Interviewer: The starting design is a 63-residue minibinder: MDLDRVKEADDEDDAYEIALREIRRYYPELYREMSEFGDERDELEDEFSLEFLKGEFNIRIRQ

Its target is an abasic site processing protein from Alphaproteobacteria, possibly a single domain of it: MCGRFTLKNKKAVKEKLGIDIKPNYNIAPLQKILIFDGKLLSYINWSYSPVWAKRPMNLINARNETLNIKPSFKNCKKCLIIADGWYEWQKIDNKKIPFYHFIANNFFYMAGIYNEFGCAIVTTSSDNNIKHIHHRQPLILDKENISKWLKNINFSKFINKEKINYYQVSSFVNSPLNNNNLCIDKI

Computed backbone of the complex, before any changes:
């Protein structure tokens, strides 16, 4: 699952989106995250609940492949989640090894869904070069497909062909309380 | 409620199996959805954090 990410490039976000952010090197579930709903940038809770839920369910991911047919995601709205990298943990023997993933751009847009209860990251099958770390990745939208996503045009395939780069980081990132540039230090 | 009872798990894999049984018992429509559209274990691990599942179902992993 895609359960940790970054939005740390204050300068690039200010230049392209016109807002000031506080850099966060370790964005975790239940935190408020920056989204674009097609009109406004806002911070909403990273915790989605189906409309039928009697209490908060705290879903953090939704699979693009079944998004349009699962009752849990009925009546959701589509958004963009702003990020500049994400973490995945590779299971090797009895260890979980964290890797930081990024794209050459200063930041990128992950496909998201939301309702009045919060949002979730939309996921897809991992690109071949990273699937040895984890079989799922965020659905990253390139410039041509942002408008299609926000207009609720269905995509069942990974549509961004930009190379995903990665490197190993220390276990410092494991605690969501750690939020500084040591989280992304290469080891 | 039975949700308040501590459930002991041997490891993370066992914790997911316990959570899956609790979902089947208390959220049968969610369980049906997870099993109908994919492998229910893989769906559970993709959609929920382990930290949430441990809190929701009072699961403790043995050292």
């Amino acid at each position: 699952m895609c359960g940790r990410f970054t939005l740390k490039n204050k300068k690039a976000v200010k230049e392209k989106l016109g807002i000031d952010i506080k850099p966060n090197y370790n964005i975790a579930p239940l935190q408020k995250i920056l989204i674009f709903d097609g009109k406004l940038l806002s911070y909403i809770n990273w915790s989605y609940s189906p409309v039928w839920a009697k209490r908060p369910m705290n879903l953090i991911n939704a699979r693009n492949e079944t998004l349009n047919i699962k009752p849990s995601f009925k009546n959701c709205k589509k958004c963009l989640i702003i990020a500049d990298g994400w973490y995945e943990w590779q299971k090797i023997d009895n260890k979980k090894i964290p890797f930081y993933h990024f794209i050459a751009n200063n930041f990128f847009y992950m496909a998201g869904i939301y309702n009045e209860f919060g949002c979730a990251i939309v996921t897809t099958s991992s690109d071949n070069n990273i699937k040895h770390i984890h079989h799922r990745q965020p659905l990253i939208l390139d410039k041509e497909n942002i408008s299609k996503w926000l207009k609720n045009i269905n995509f069942s395939k990974f549509i961004n062909k930009e190379k995903i780069n990665y490197y190993q980081v220390s276990s410092f990132v494991n605690s969501p309380l750690n939020n500084n540039n040591l989280c992304i230090d290469k080891i | 409620m039975d949700l308040d009872r501590v459930k002991e798990a041997d490891d993370e894999d066992d914790a997911y199996e316990i959570a899956l049984r609790e979902i089947r018992r208390y959220y049968p429509e969610l369980y049906r959805e997870m099993s109908e559209f994919g492998d229910e274990r893989d769906e559970l691990e993709d959609e929920f954090s382990l930290e949430f599942l441990k809190g929701e179902f009072n699961i403790r992993i043995r050292q």

How does the binder sit?

Designer: Every structure and change in binding here is a computed prediction, not a measurement. The binder's third helix presents acidic D42, E43, D46 and E47 to a basic patch formed by target R63, K70 and R136. On its second helix, E33 and F37 lie along the target loop from I69 to S72. Binder Y27, L30, F48 and F52 gather around the target stretch from M57 to L59. Elsewhere, binder E12 and E56 form salt bridges with target K96 and R55, respectively.

Interviewer: Is the binder swap S49K expected to increase affinity for the target?

Designer: No, a decrease is expected. Binder S49, in a loop, only grazes target M1 and I60. The lysine rests against target M1 and P29 but brings its positive charge near target R4, so repulsion is a plausible cause. Binder D42 also loses its hydrogen bonds to target R63 and H135, and binder D46 its bond to target T123. The starting design remains the running best.

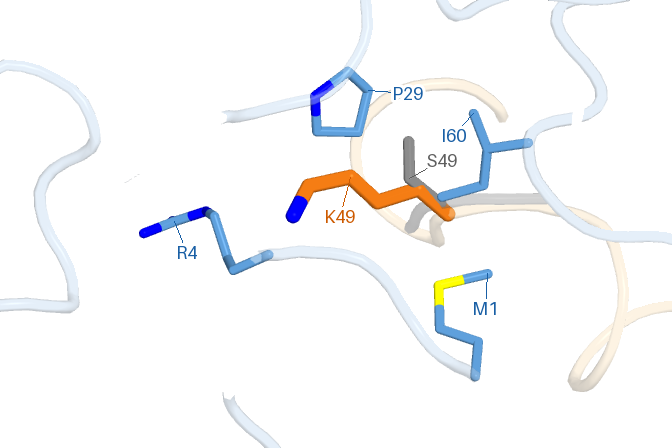
S49K near target M1, R4, P29 and I60, with the old side chain gray, the new one orange and target residues blue. Here and below, any dashes link polar atoms that lie close in one sampled model; the description keeps to bonds found in a majority of the models.

Interviewer: Does E12A make the binder stick better?

Designer: No, predicted binding gets worse. E12, on the binder's first helix, lies against target K96 and pairs with its charge, whereas alanine is neutral and hardly reaches it. Binder D42 also loses its links to target R63 and H135, so the cost may extend beyond the missing bridge to K96.

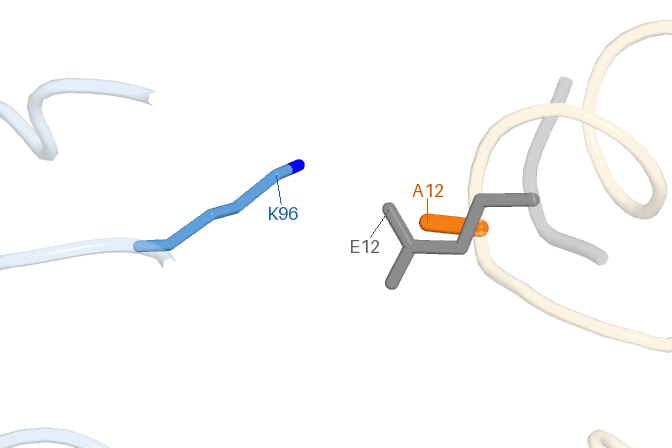
E12A beside target K96.

Interviewer: What does D46E do to affinity?

Designer: It raises predicted affinity, and this mutant becomes the running best. The third-helix aspartate bridges to target R63 and R136 and hydrogen-bonds to target T123. Glutamate, one carbon longer, keeps the T123 and R136 interactions and lies against target N61 as well as R63. Its reach may suit these strand residues better, even though it gives up the R63 salt bridge and binder D42 loses its own bridge to R63 and its hydrogen bond to target H135.

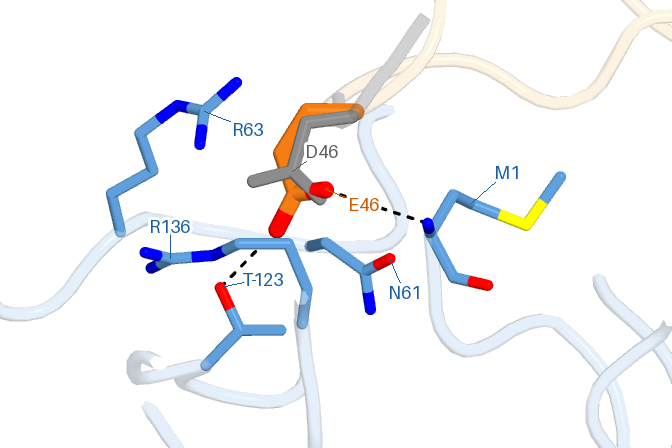
D46E among target N61, R63, T123 and R136.

Interviewer: Suppose someone adds E33D to that. Would it be an upgrade?

Designer: No, more of a wash in the predictions, so it is not kept. On the second helix, aspartate gives up glutamate's contact with target K70 but still meets target P71 and hydrogen-bonds to the backbone and side chain of target S72. Either acid seems able to serve this loop.

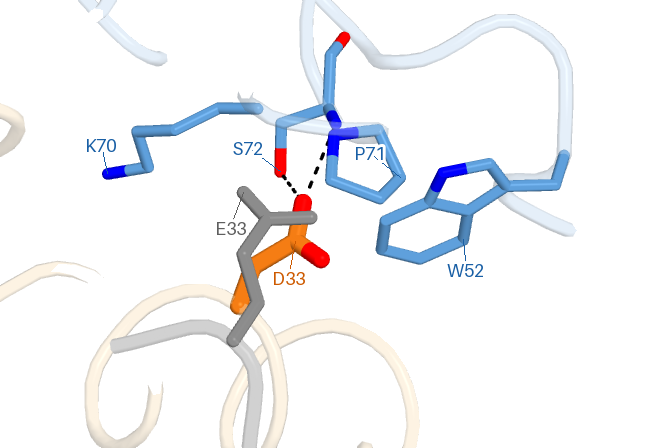
E33D beside target K70, P71 and S72.

Interviewer: Is E43D expected to increase affinity?

Designer: No change is expected. The shorter acid on the third helix no longer nestles against target R63, but keeps the salt bridges to R63 and target K70, while binder E46 gains contact with target R136. Charge may matter more than length here. The running best still carries only D46E.

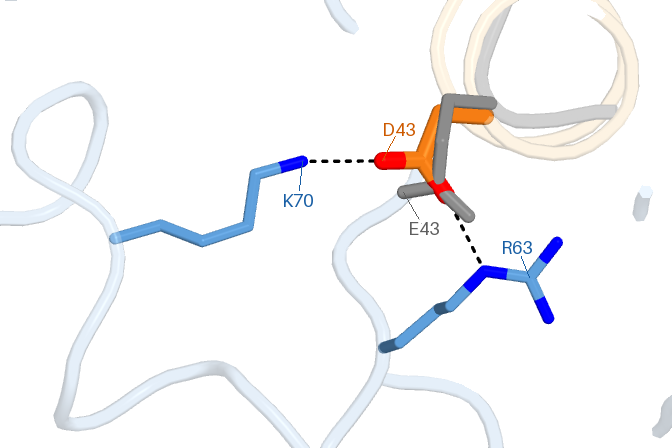
E43D with target R63 and K70.

Interviewer: Does E56D give the binder a better hold?

Designer: No, modelled binding stays roughly where it was. Both acids reach from the binder's fourth helix to form a salt bridge with target R55, whose long, flexible side chain can probably accommodate the difference.

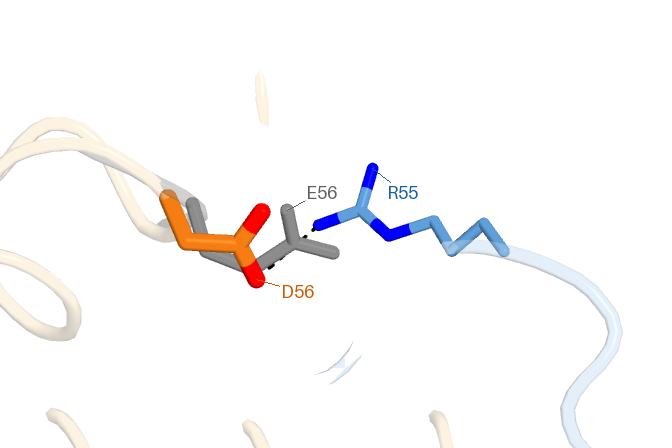
E56D beside target R55.

Interviewer: What does E46F do to affinity?

Designer: It sharply reduces predicted affinity. Glutamate offers a hydrogen bond to target T123 and a negative charge to target R136, and phenylalanine can supply neither. The mutant cannot be placed reliably on the target, so its contacts are unknown, but a bulky nonpolar ring seems poorly suited to this polar site.

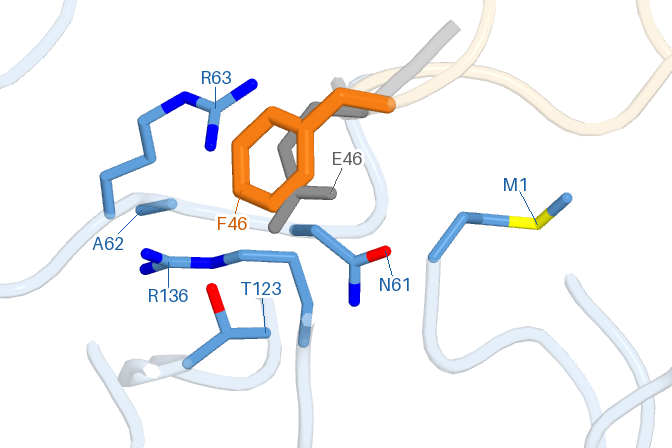
E46F among target N61, R63, T123 and R136.

Interviewer: Would swapping in E33R be an upgrade?

Designer: No, a large downgrade is predicted, with no trustworthy bound arrangement. Binder E33 hydrogen-bonds to target S72 and sits against target K70. Arginine's side chain donates hydrogen bonds where glutamate accepts them, and would bring a bulky positive group near that lysine. Either could explain the result.

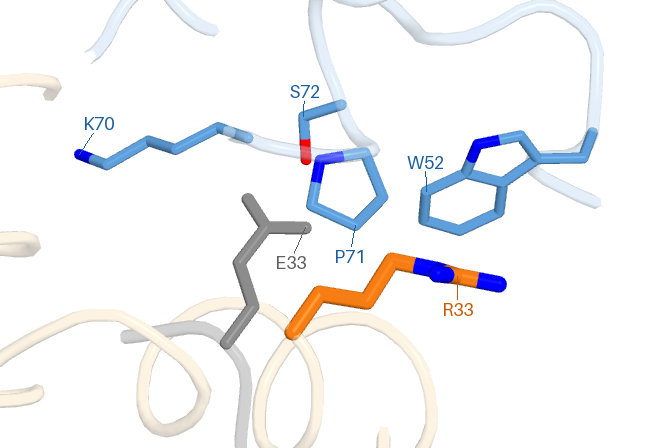
E33R near target W52, K70, P71 and S72.

Interviewer: Should we expect higher affinity from Y27I?

Designer: No, about the same is expected. In the running best, this loop tyrosine hydrogen-bonds to target R55 and leans on target M57. Isoleucine makes no lasting contact with the target, which suggests that those interactions contribute little overall.

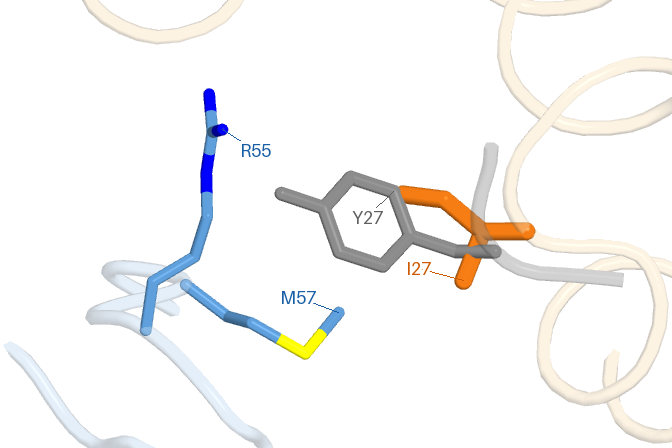
Y27I near target R55 and M57.

Interviewer: Does E46Q make the binder stick better?

Designer: No, predicted binding is far worse, and the mutant's position on the target is uncertain. Glutamine is nearly glutamate's size and can still form hydrogen bonds, but it is neutral. That points to the negative charge, and probably the salt bridge with target R136, as what matters at binder position 46.

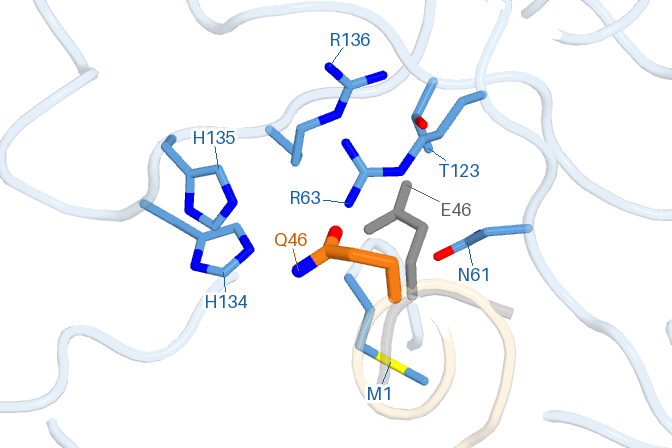
E46Q among target N61, R63, T123, H135 and R136.

Interviewer: How does F37W affect affinity?

Designer: It greatly reduces computed affinity. F37, on the binder's second helix, fits against target I69, K70 and P71. Tryptophan keeps I69 and K70 but loses P71. The larger ring may fit this loop less well, though that modest contact change does not fully explain so large a drop.

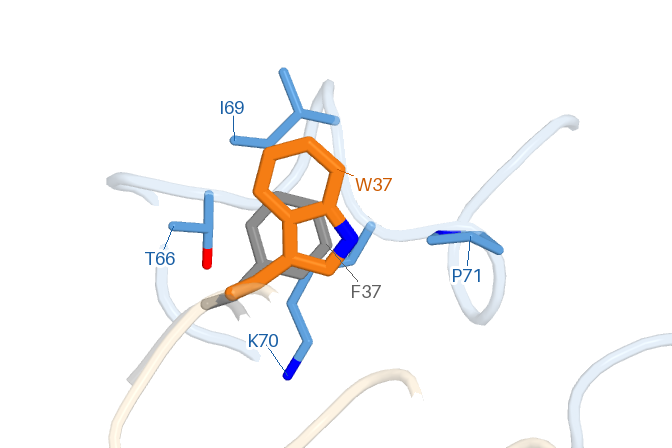
F37W beside target T66, I69, K70 and P71.

Interviewer: Suppose Y27M goes in. Is that an upgrade?

Designer: No, the prediction is essentially level. Methionine lacks tyrosine's hydrogen bond to target R55 and only brushes target M57. As with isoleucine, loosening this loop's contact appears to cost little.

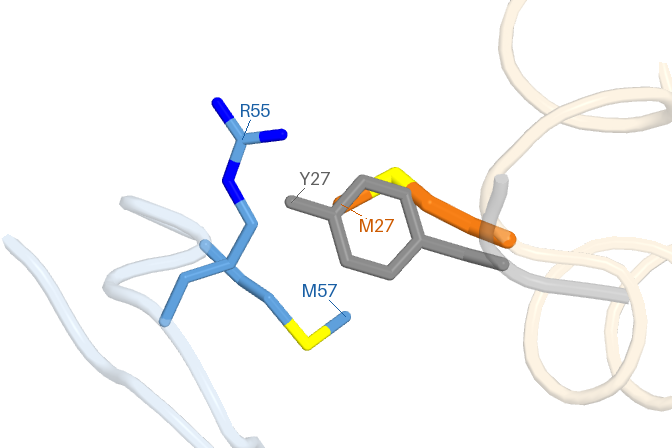
Y27M near target R55 and M57.

Interviewer: Is E46G expected to increase affinity?

Designer: No, a large decrease is expected. Without a side chain, the position loses its hydrogen bond to target T123 and its salt bridge to target R136, and merely skims target M1, N61 and R63. Glycine may also loosen the helix, but the missing acid is what it shares with phenylalanine and glutamine.

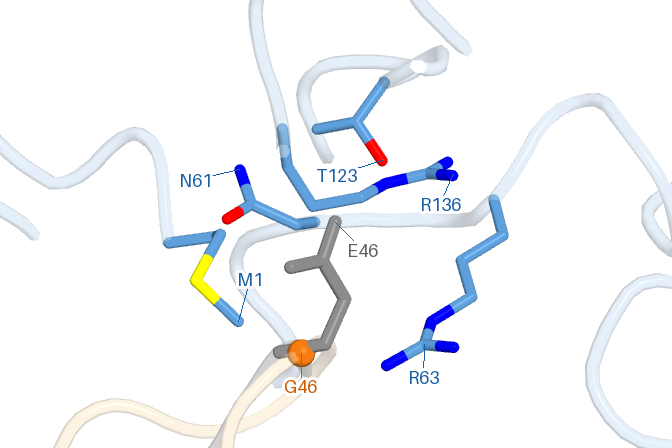
E46G among target M1, N61, R63, T123 and R136.

Interviewer: Does F52V help the binder stick?

Designer: Yes, it greatly improves predicted binding, making D46E+F52V the running best. On the fourth helix, phenylalanine lies against target M57 and N58, while the smaller valine meets target P29 and N58. Other contacts shift too: binder L3 meets target R55, binder E46 settles against target R136, and binder E56 hydrogen-bonds to target N58, although binder Y27 loses its hydrogen bond to R55. Removing the ring may let the surrounding surfaces fit together better.

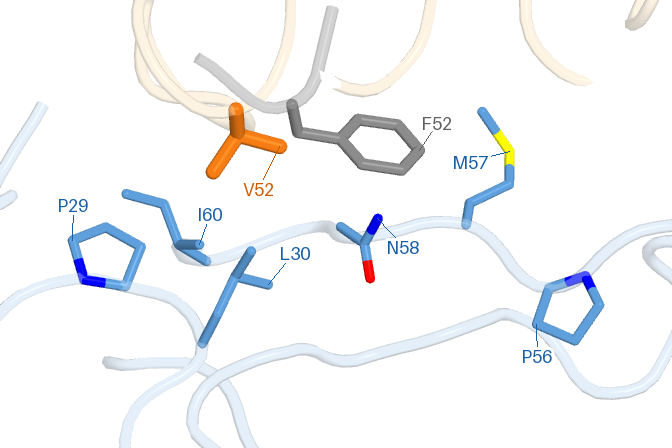
F52V among target P29, M57, N58 and I60.

Interviewer: On that background, what does E33A do to affinity?

Designer: It lowers predicted affinity. Alanine touches target P71 but loses glutamate's contact with target K70 and its hydrogen bonds to target S72. Nearby packing rearranges, with binder L30 meeting target W52 and binder L3 leaving target R55, among other shifts. Since aspartate keeps the S72 bonds and is tolerated, their loss is the likely cause.

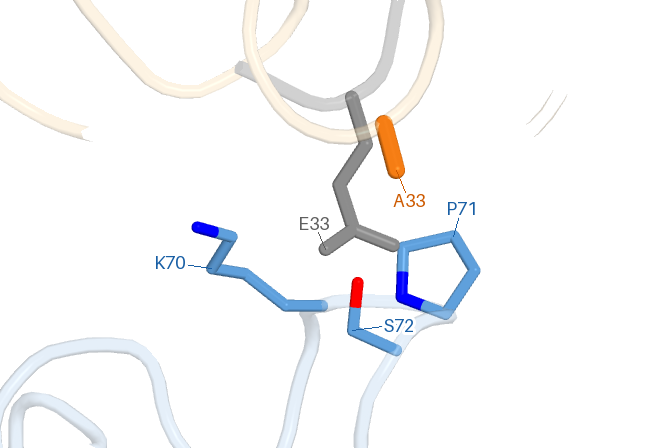
E33A beside target K70, P71 and S72.

Interviewer: Would Y27W be an upgrade?

Designer: No, it is predicted to be a wash. Tryptophan keeps tyrosine's contacts with target R55 and M57 and adds a hydrogen bond to the R55 backbone, while binder V52 loses touch with target N58. Neither adding nor removing contacts at this position seems to matter much, and tyrosine stays.

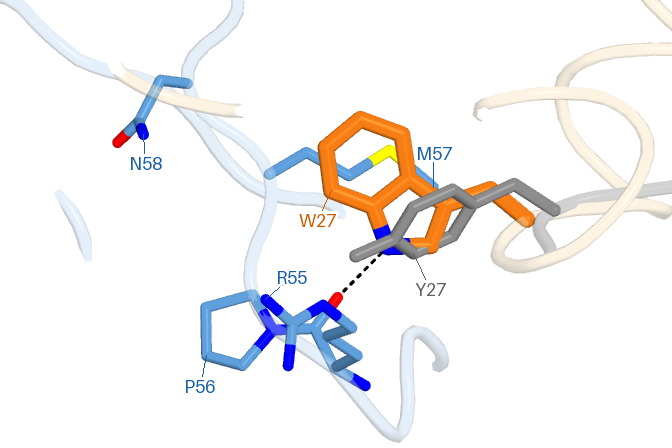
Y27W near target R55, P56, M57 and N58.

Interviewer: Is an increase in affinity expected from E47Q?

Designer: No, little change is expected. This third-helix residue loses its salt bridge to target K70, and binder E46 loses some packing against target R136. Glutamine still rests on target L59 and keeps the backbone-to-backbone hydrogen bond with target I60. The charge looks dispensable here, in contrast to the same swap at neighbouring position 46.

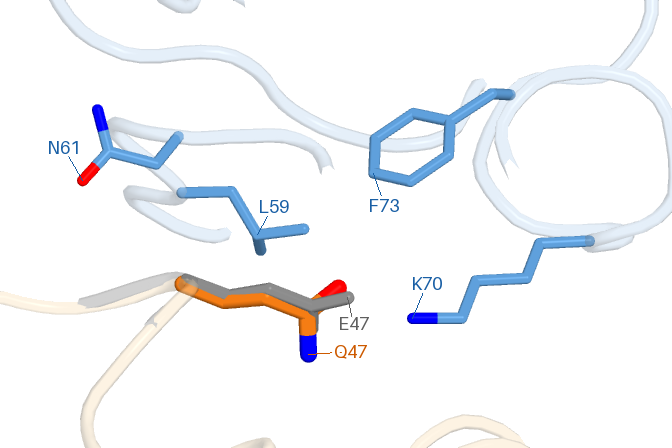
E47Q among target L59, N61, K70 and F73.

Interviewer: Does E29M make the binder stick better?

Designer: No, modelled binding is worse, so the swap is dropped. Glutamate and methionine both lie against target W52 from the binder's second helix, and the contacts do not explain the difference.

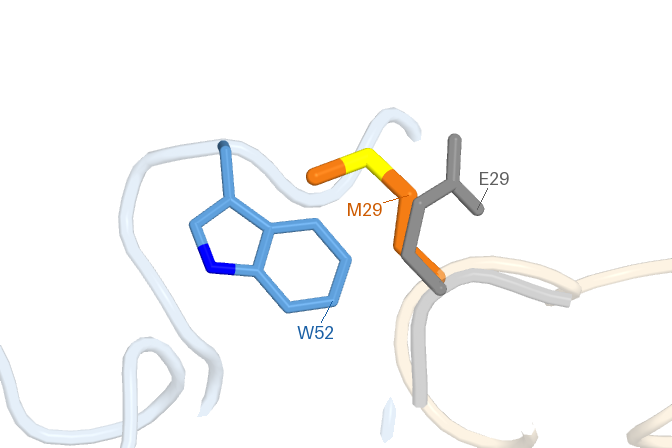
E29M beside target W52.

Interviewer: Which design is best overall?

Designer: D46E+F52V, which is predicted to bind far better than the start. Its sequence is: MDLDRVKEADDEDDAYEIALREIRRYYPELYREMSEFGDERDELEEEFSLEVLKGEFNIRIRQ

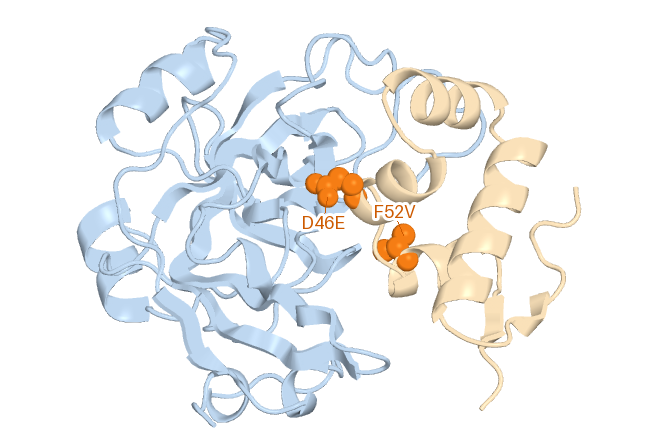
The final complex, with the target pale blue, the binder pale orange and the side chains changed by D46E+F52V as orange spheres.

Interviewer: What does this target want from a binder?

Designer: The predictions favor an acid at binder position 46, preferably glutamate, reaching target T123 and R136. They favor an acid of either length at 33 to hydrogen-bond with target S72, phenylalanine over tryptophan at 37 against target I69 to P71, and compact valine over phenylalanine at 52 beside target P29 and N58. Binder E12, facing target K96, and binder E29, against target W52, are worth keeping, though each is compared with only one alternative.

There is more freedom elsewhere on the binder: positions 43 and 56 accept either acid, 47 accepts glutamine, and 27 tolerates several hydrophobic side chains. For predicted binding, avoid removing the acid at 12, 29, 33 or especially 46, enlarging the ring at 37, or placing a positive charge at 33 or 49, near the target's own K70 and R4.